# Recognition of a FixG immunoglobulin-like domain by a minibinder

A phenylalanine on a loop marks the binding site on the FixG C-terminal immunoglobulin-like domain-containing protein from unclassified Chloroflexota. The site also includes a histidine-bearing loop and strands that mix aliphatic side chains with arginines.

Target sequence: MDPFSTEGSAGSWTVRWRITNESDRPIRLLAAQHPHSQFRTPETEIDREIAPGATADVALPVRFSESPGVVVENPFLILRFRENGDWRVLARVRVTAGKNGEPRAGDSVVQTMQKVGAAD

Starting binder, 94 residues: GKKLKKVTIKMTVNVDGELKEYYIDKFEIDEDTDMSDEKIDELIEEFKEFAEKNFDLTSKEGFQLSFVAFLQTKGYEFETTYDEDEGEPEVILL

Predicted complex (target, then binder):
């Protein structure tokens, strides 16, 4: 998962992510969110099938209002997807405010997979 | 399937002038892990600070996500699943 563009102004931005299916099976991307209060996207429904080895571009609206140069250490990108059951990926990213206040996100360096259990 | 110690975390959060109580109820620690009661208390206090600083706690889901994110960020070893019906993670600290 890699950010590749940011547009917007005044604390309201659109961040585009490249999400690559590195498995050998299709996945269905169901939802995405940024839970961090300083880099915030409410859970957003996405209904995209991503073929094996393919990449999807996902645009998310982000609330981000930090002074240039400020670093937000613990934003997460959280994806829910379906591939033989439902899963969540919690991907830690690091965001720096650019010269114009735009959020600049780095690549994810740590990811946790969480199997979603069906009770009943 | 080793011996596990159950730990419950309670956190009270002010949401728009209203106090909400959130719980982590499915948190267990492998007893072979070197986690004294004091270290567990320190973990809980660090978690609460992390959650308030980094996460939107207006919903139970945001609170529950913050715990898994906290453990990942601090580099703990753990196993986790998500109980969709109760809206909470199950976590075993290793």

The binder's second helix lies against that phenylalanine, Phe76, and the target's Leu90. Its first helix and the following loop reach target residues His36, Arg40 and Asn74, while its fourth strand pairs with the target backbone at Lys115 and Gly117. All structures and effects described here come from computation, not experiment. Each design is made from, and compared with, the best one so far, called the baseline.

## The second helix, the paired strand and their surroundings

Leucine in place of Phe67 is predicted to be helpful, and this design becomes the baseline. Neither side chain at this second-helix position keeps contact with the target, so the effect is probably indirect. Elsewhere, the backbone hydrogen bond involving binder Asn54 moves from the target's His36 to its Asn74.

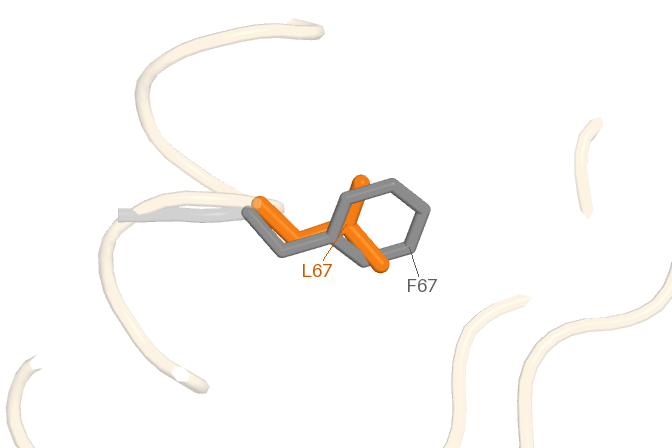
Leucine (orange) in place of Phe67 (gray), with no target residue (blue in other close-ups) near enough to draw. Each close-up shows one of several predicted models, with close polar atoms joined by dashes; the text follows the consensus of the predictions, so the two can differ.

With lysine in place of Glu28, predicted affinity is lower. This third-strand position has no lasting target contact in either form. Binder Asn54 loses its bond to target Asn74, and binder Ala69 leaves target Arg92, but the contacts do not reveal why.

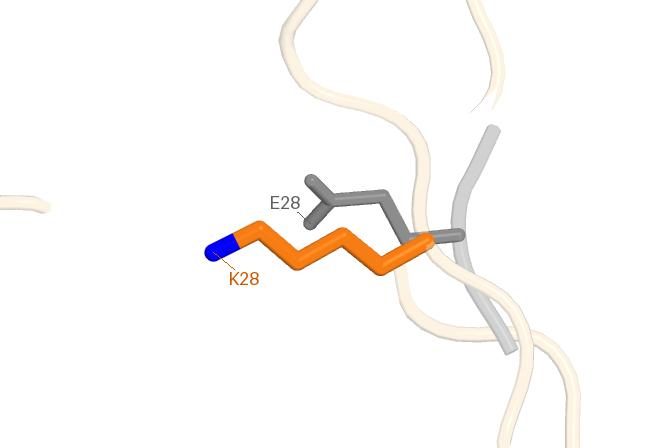
Lysine in place of Glu28, with no target residue close enough to show.

Histidine in place of Tyr82 is predicted to be very harmful. From the fourth strand, the tyrosine hydrogen-bonds to target Arg88, rests against Arg88, Gln114 and Val116, and pairs its backbone with Lys115 and Gly117. Histidine only leans on Lys115 and Val116, and the binder shifts. The longer phenolic side chain probably helps hold the strand pairing in position.

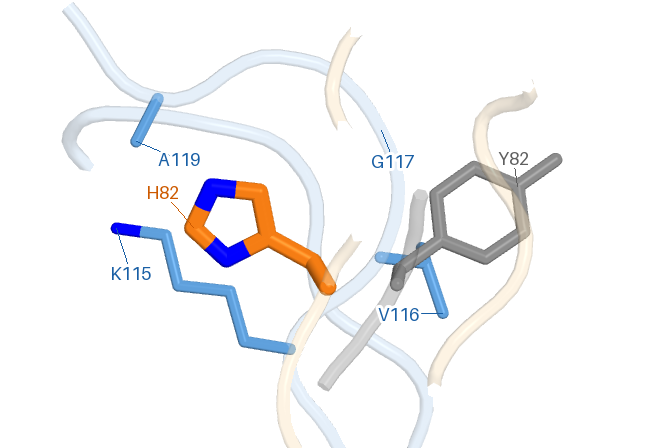
Histidine in place of Tyr82, with target Lys115, Val116, Gly117 and Ala119.

Aspartate in place of Thr58 is predicted to be harmless, but brings no gain and is not kept. Either loop residue only grazes target Ser37, so the added charge has little to engage.

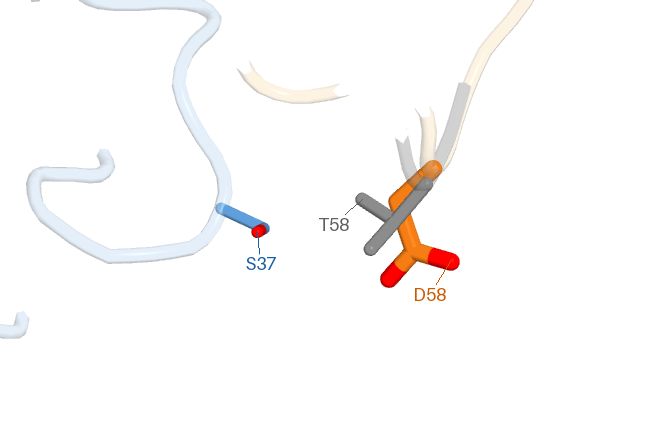
Aspartate in place of Thr58, beside target Ser37.

A design combining tyrosine in place of Phe55, threonine in place of Val68 and serine in place of Ala69 has far lower predicted affinity. No reliable binding arrangement emerges. In the baseline, the loop phenylalanine and helical alanine both touch target Phe76, and the valine meets target Leu90. Adding hydroxyl groups against these nonpolar surfaces is plausibly costly, although no single edit can be blamed.

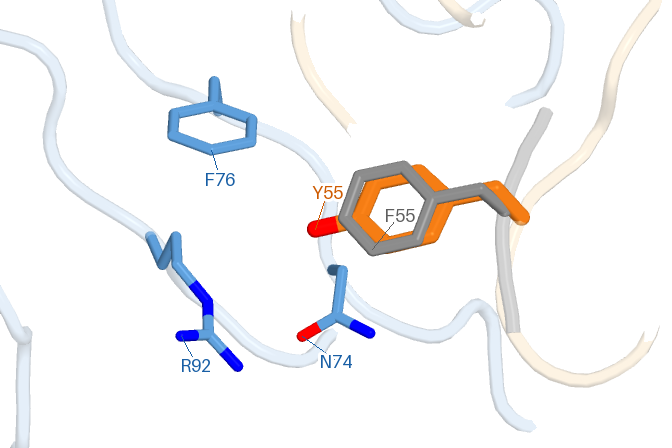
Tyrosine in place of Phe55, overlaid on the baseline pose, with target Asn74, Phe76 and Arg92.

Phenylalanine in place of Glu61, aspartate in place of Glu84 and asparagine in place of Pro89 together leave predicted affinity about the same, and the baseline stands. The second-helix phenylalanine finds no steady partner where glutamate made only glancing contacts. The loop aspartate keeps the salt bridge to target Arg80 but loses a backbone bond to Gly117, while the fifth-strand asparagine gains a hydrogen bond to target Gln114. Gains and losses may cancel.

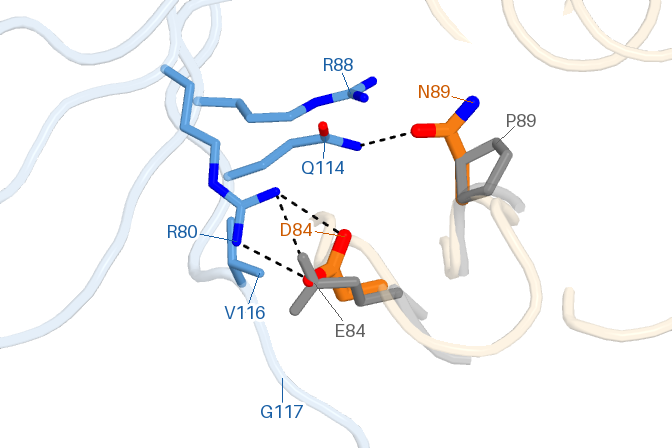
Aspartate in place of Glu84 and asparagine in place of Pro89, with target Arg80, Gln114 and Gly117 among the neighbors.

## Around target Phe76, Leu90 and the His36 loop

Predicted affinity is higher with serine in place of Asp30, valine in place of Thr73 and alanine in place of Pro89, and all three enter the baseline. On the second helix, threonine's hydrogen bond to target Arg92 gives way to valine's packing against Asn74, Phe76 and Arg92. Binder position 30 stays out of contact, and position 89 still just brushes target Gln114. Better nonpolar cover for Phe76 is a plausible explanation, but the valine is not tested alone.

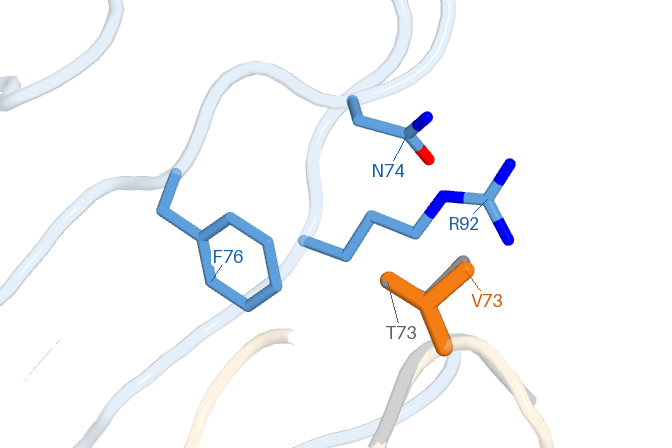
Valine in place of Thr73, with target Asn74, Phe76 and Arg92.

Tyrosine in place of Val68 is predicted to be strongly harmful. Valine sits against target Leu90, whereas tyrosine lies against Gln114, and binder Glu61 loses its salt bridge to target Arg88. The ring appears too large for the space beside Leu90.

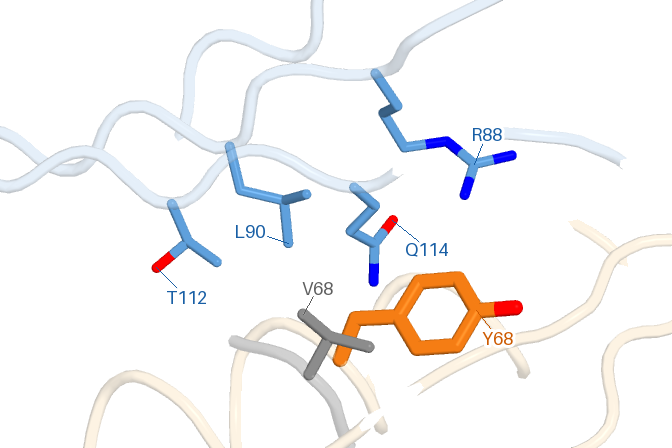
Tyrosine in place of Val68, with target Arg88, Leu90, Thr112 and Gln114.

Glycine in place of Phe55, proline in place of Leu65 and serine in place of Ala69 give lower predicted affinity. Glycine gives up the packing against target Pro35, and proline touches target Phe76 where leucine met Arg88. Serine adds hydrogen bonds to target Asn74 and Arg92, but the binder shifts and its Asn54 releases target His36. A more flexible loop and a proline within the helix may both contribute.

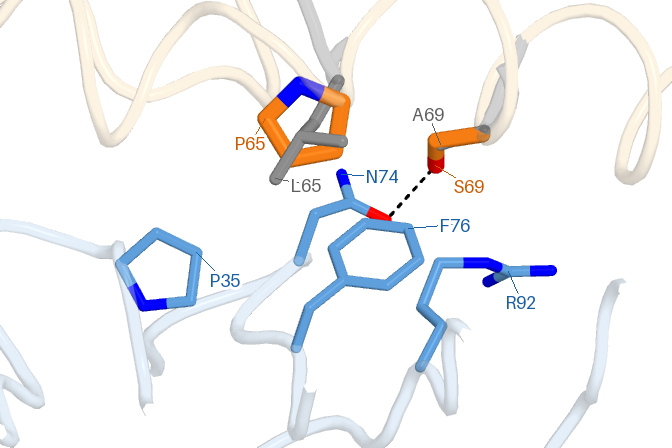
Proline in place of Leu65 and serine in place of Ala69, with target Pro35, Asn74, Phe76 and Arg92.

With threonine in place of Asp56, glutamine in place of Glu61 and serine in place of Val68, predicted affinity is much lower. The binder can no longer be placed with confidence. The edits remove the charges that pair with target Arg40 and Arg88, along with the nonpolar partner of Leu90, and any of these losses could matter.

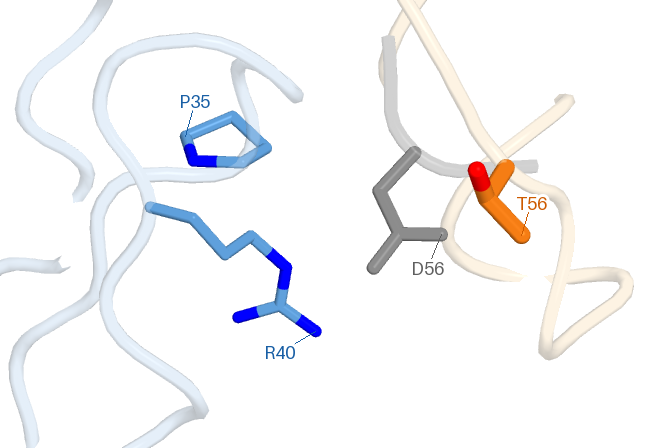
Threonine in place of Asp56, overlaid on the baseline pose, with target Pro35 and Arg40.

Serine in place of Ala69, valine in place of Thr80 and aspartate in place of Glu84 are together predicted to be very harmful. Again the model settles on no dependable complex. In the baseline, these residues meet target Phe76, Gln114 and Arg80, respectively. Since the aspartate is tolerated in an earlier combination, suspicion falls more on the hydroxyl added beside Phe76 and the one removed beside Gln114.

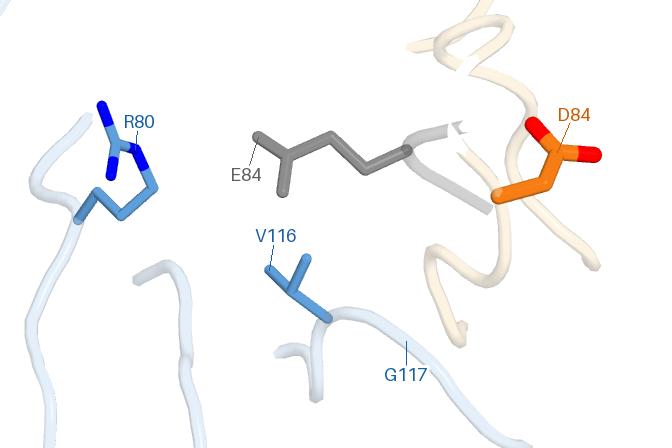
Aspartate in place of Glu84, with target Arg80, Val116 and Gly117.

Leucine in place of Gly62 is predicted to be helpful and joins the baseline. Glycine has no steady target contact, and leucine only skims the target's Gln33, Pro35 and Arg40. Because leucine favors helices far more than glycine does, the benefit may come partly from a steadier second helix.

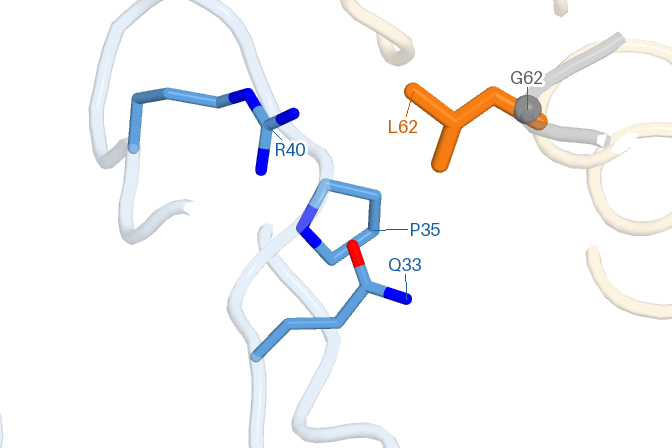
Leucine in place of Gly62, with target Gln33, Pro35 and Arg40.

Predicted affinity is lower with methionine in place of Gln72. This second-helix glutamine lies against target Phe76 and Val110 while hydrogen-bonding to Thr112 and the backbone of Leu90. Methionine spreads its packing to Leu90, Gln111 and Thr112 but makes neither bond. Broader contact need not mean a better fit.

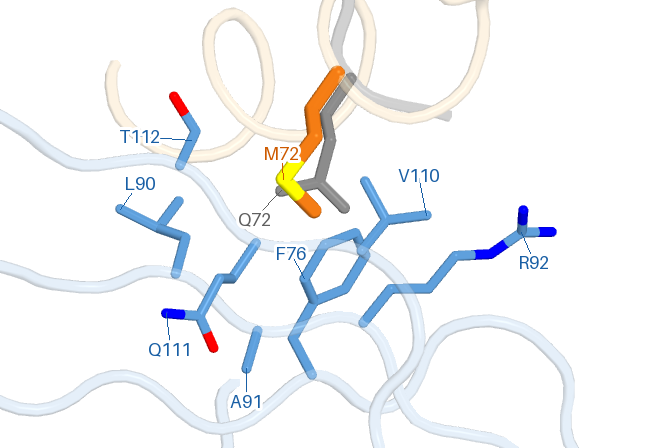
Methionine in place of Gln72, with target residues including Phe76, Leu90, Val110 and Thr112.

Isoleucine in place of Phe50 is predicted to be severely harmful. The ring on the first helix rests against target Asn74, which isoleucine scarcely reaches. New backbone bonds to target His36 and Ser37 do not compensate. So small a contact loss hardly explains the effect, and the ring may also support the binder's own fold.

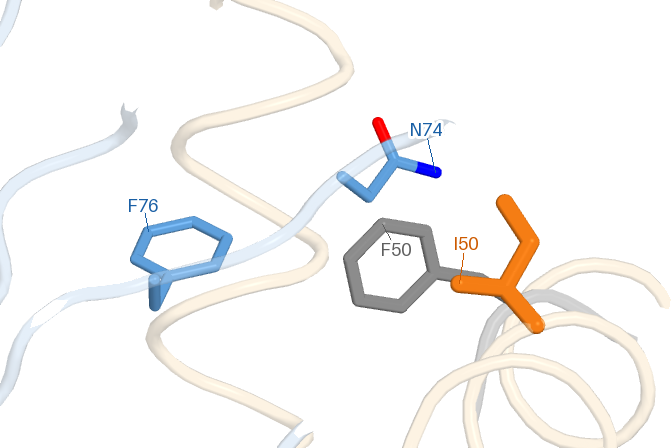
Isoleucine in place of Phe50, with target Asn74 and Phe76.

Glutamate in place of Val73 lowers predicted affinity. It still touches target Arg92 but forms no salt bridge, and the valine's contact with target Phe76 disappears. This suggests that covering the ring matters more here than offering the arginine an opposite charge.

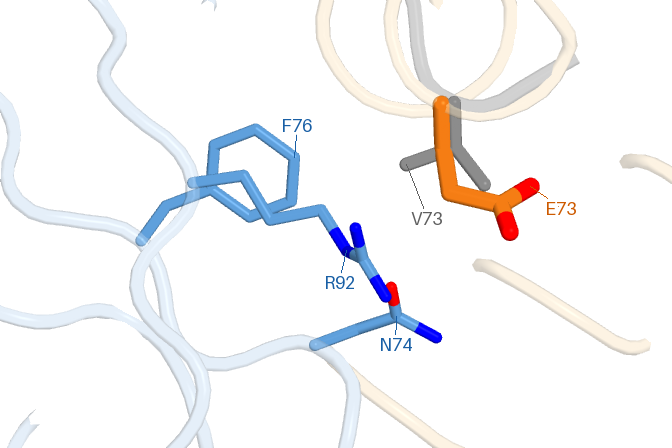
Glutamate in place of Val73, with target Asn74, Phe76 and Arg92.

## Along the target strand at Thr112 and Gln114

Valine in place of Gln72 is predicted to be harmless, though the baseline keeps glutamine. Valine retains the packing against target Phe76 and Val110 and touches Thr112, without either hydrogen bond. Those bonds therefore seem dispensable, and methionine's penalty may owe more to its length or shape.

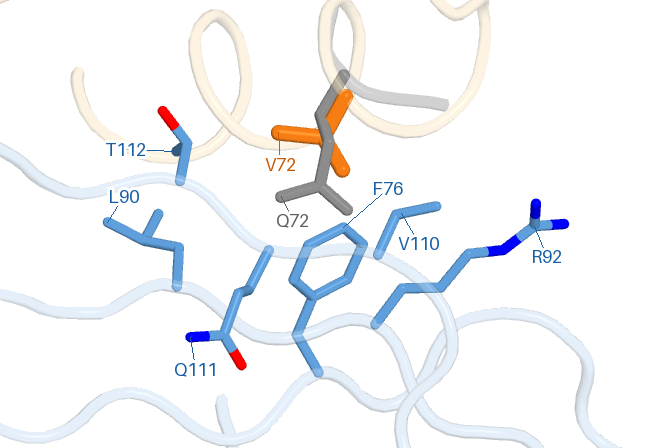
Valine in place of Gln72, with target residues including Phe76, Val110 and Thr112.

Predicted affinity is essentially unchanged with serine in place of Phe78, and the edit is not adopted. This fourth-strand position loses its contact with target Thr112. Binder Val68 takes up that contact and binder Thr80 gains a backbone bond to target Lys115, which may offset the loss.

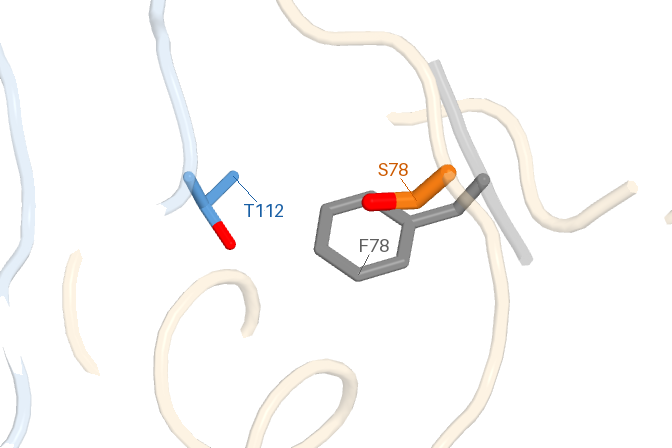
Serine in place of Phe78, beside target Thr112.

Tyrosine in place of Thr80 gives far lower predicted affinity. Threonine both touches and hydrogen-bonds to target Gln114, whereas tyrosine lies against Val116. Binder Gln72 also loses its packing against target Phe76 and Val110, suggesting that bulk on this strand disturbs the seating of the helix.

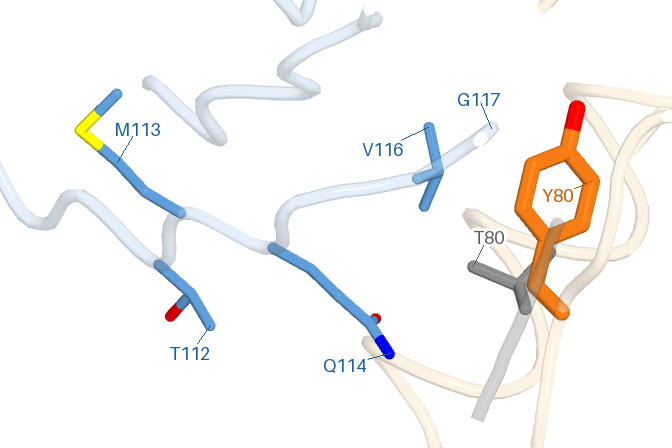
Tyrosine in place of Thr80, with target Thr112, Met113, Gln114, Val116 and Gly117.

## The interface as a whole

The best design carries serine in place of Asp30, leucine in place of both Gly62 and Phe67, valine in place of Thr73 and alanine in place of Pro89. Its predicted affinity is far higher than that of the starting binder, and its interface is modelled with confidence.

Final binder: GKKLKKVTIKMTVNVDGELKEYYIDKFEISEDTDMSDEKIDELIEEFKEFAEKNFDLTSKELFQLSLVAFLQVKGYEFETTYDEDEGEAEVILL

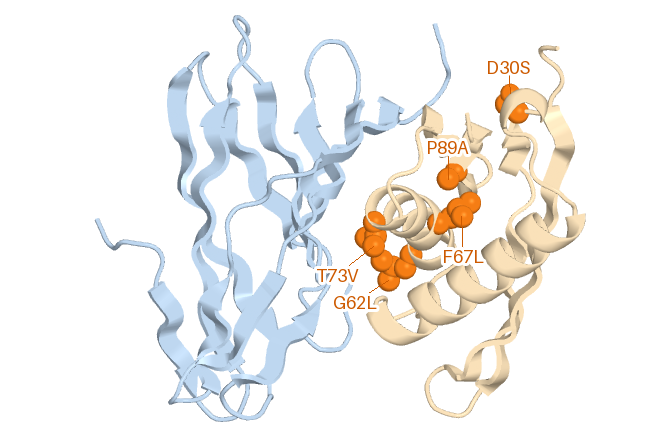
The final complex, with the target pale blue, the binder pale orange and the side chains that differ from the start as orange spheres.

The predictions favor a helix that presents compact nonpolar side chains to target Leu90 and Phe76, as binder Val68, Ala69 and Val73 do. On the same helix, position 72 accepts glutamine or valine, and leucine is favored at 62 and 67 despite little direct contact. Along the paired strand, binder Thr80 supplies a small hydrogen-bonding partner for target Gln114, and binder Tyr82 joins aromatic packing to backbone pairing, while the ring of binder Phe78 is expendable. The ring of binder Phe50 is worth keeping. So, on the weaker evidence of combined edits, are the binder's Phe55 and its acidic residues at 56 and 84, which face target Arg40 and Arg80.

The predictions disfavor bulky rings at binder positions 68 and 80, methionine at 72, a negative charge at 73, histidine at 82 and, for unclear reasons, lysine at 28. Small polar residues at 68 and 69 are also suspect, although they appear only alongside other edits.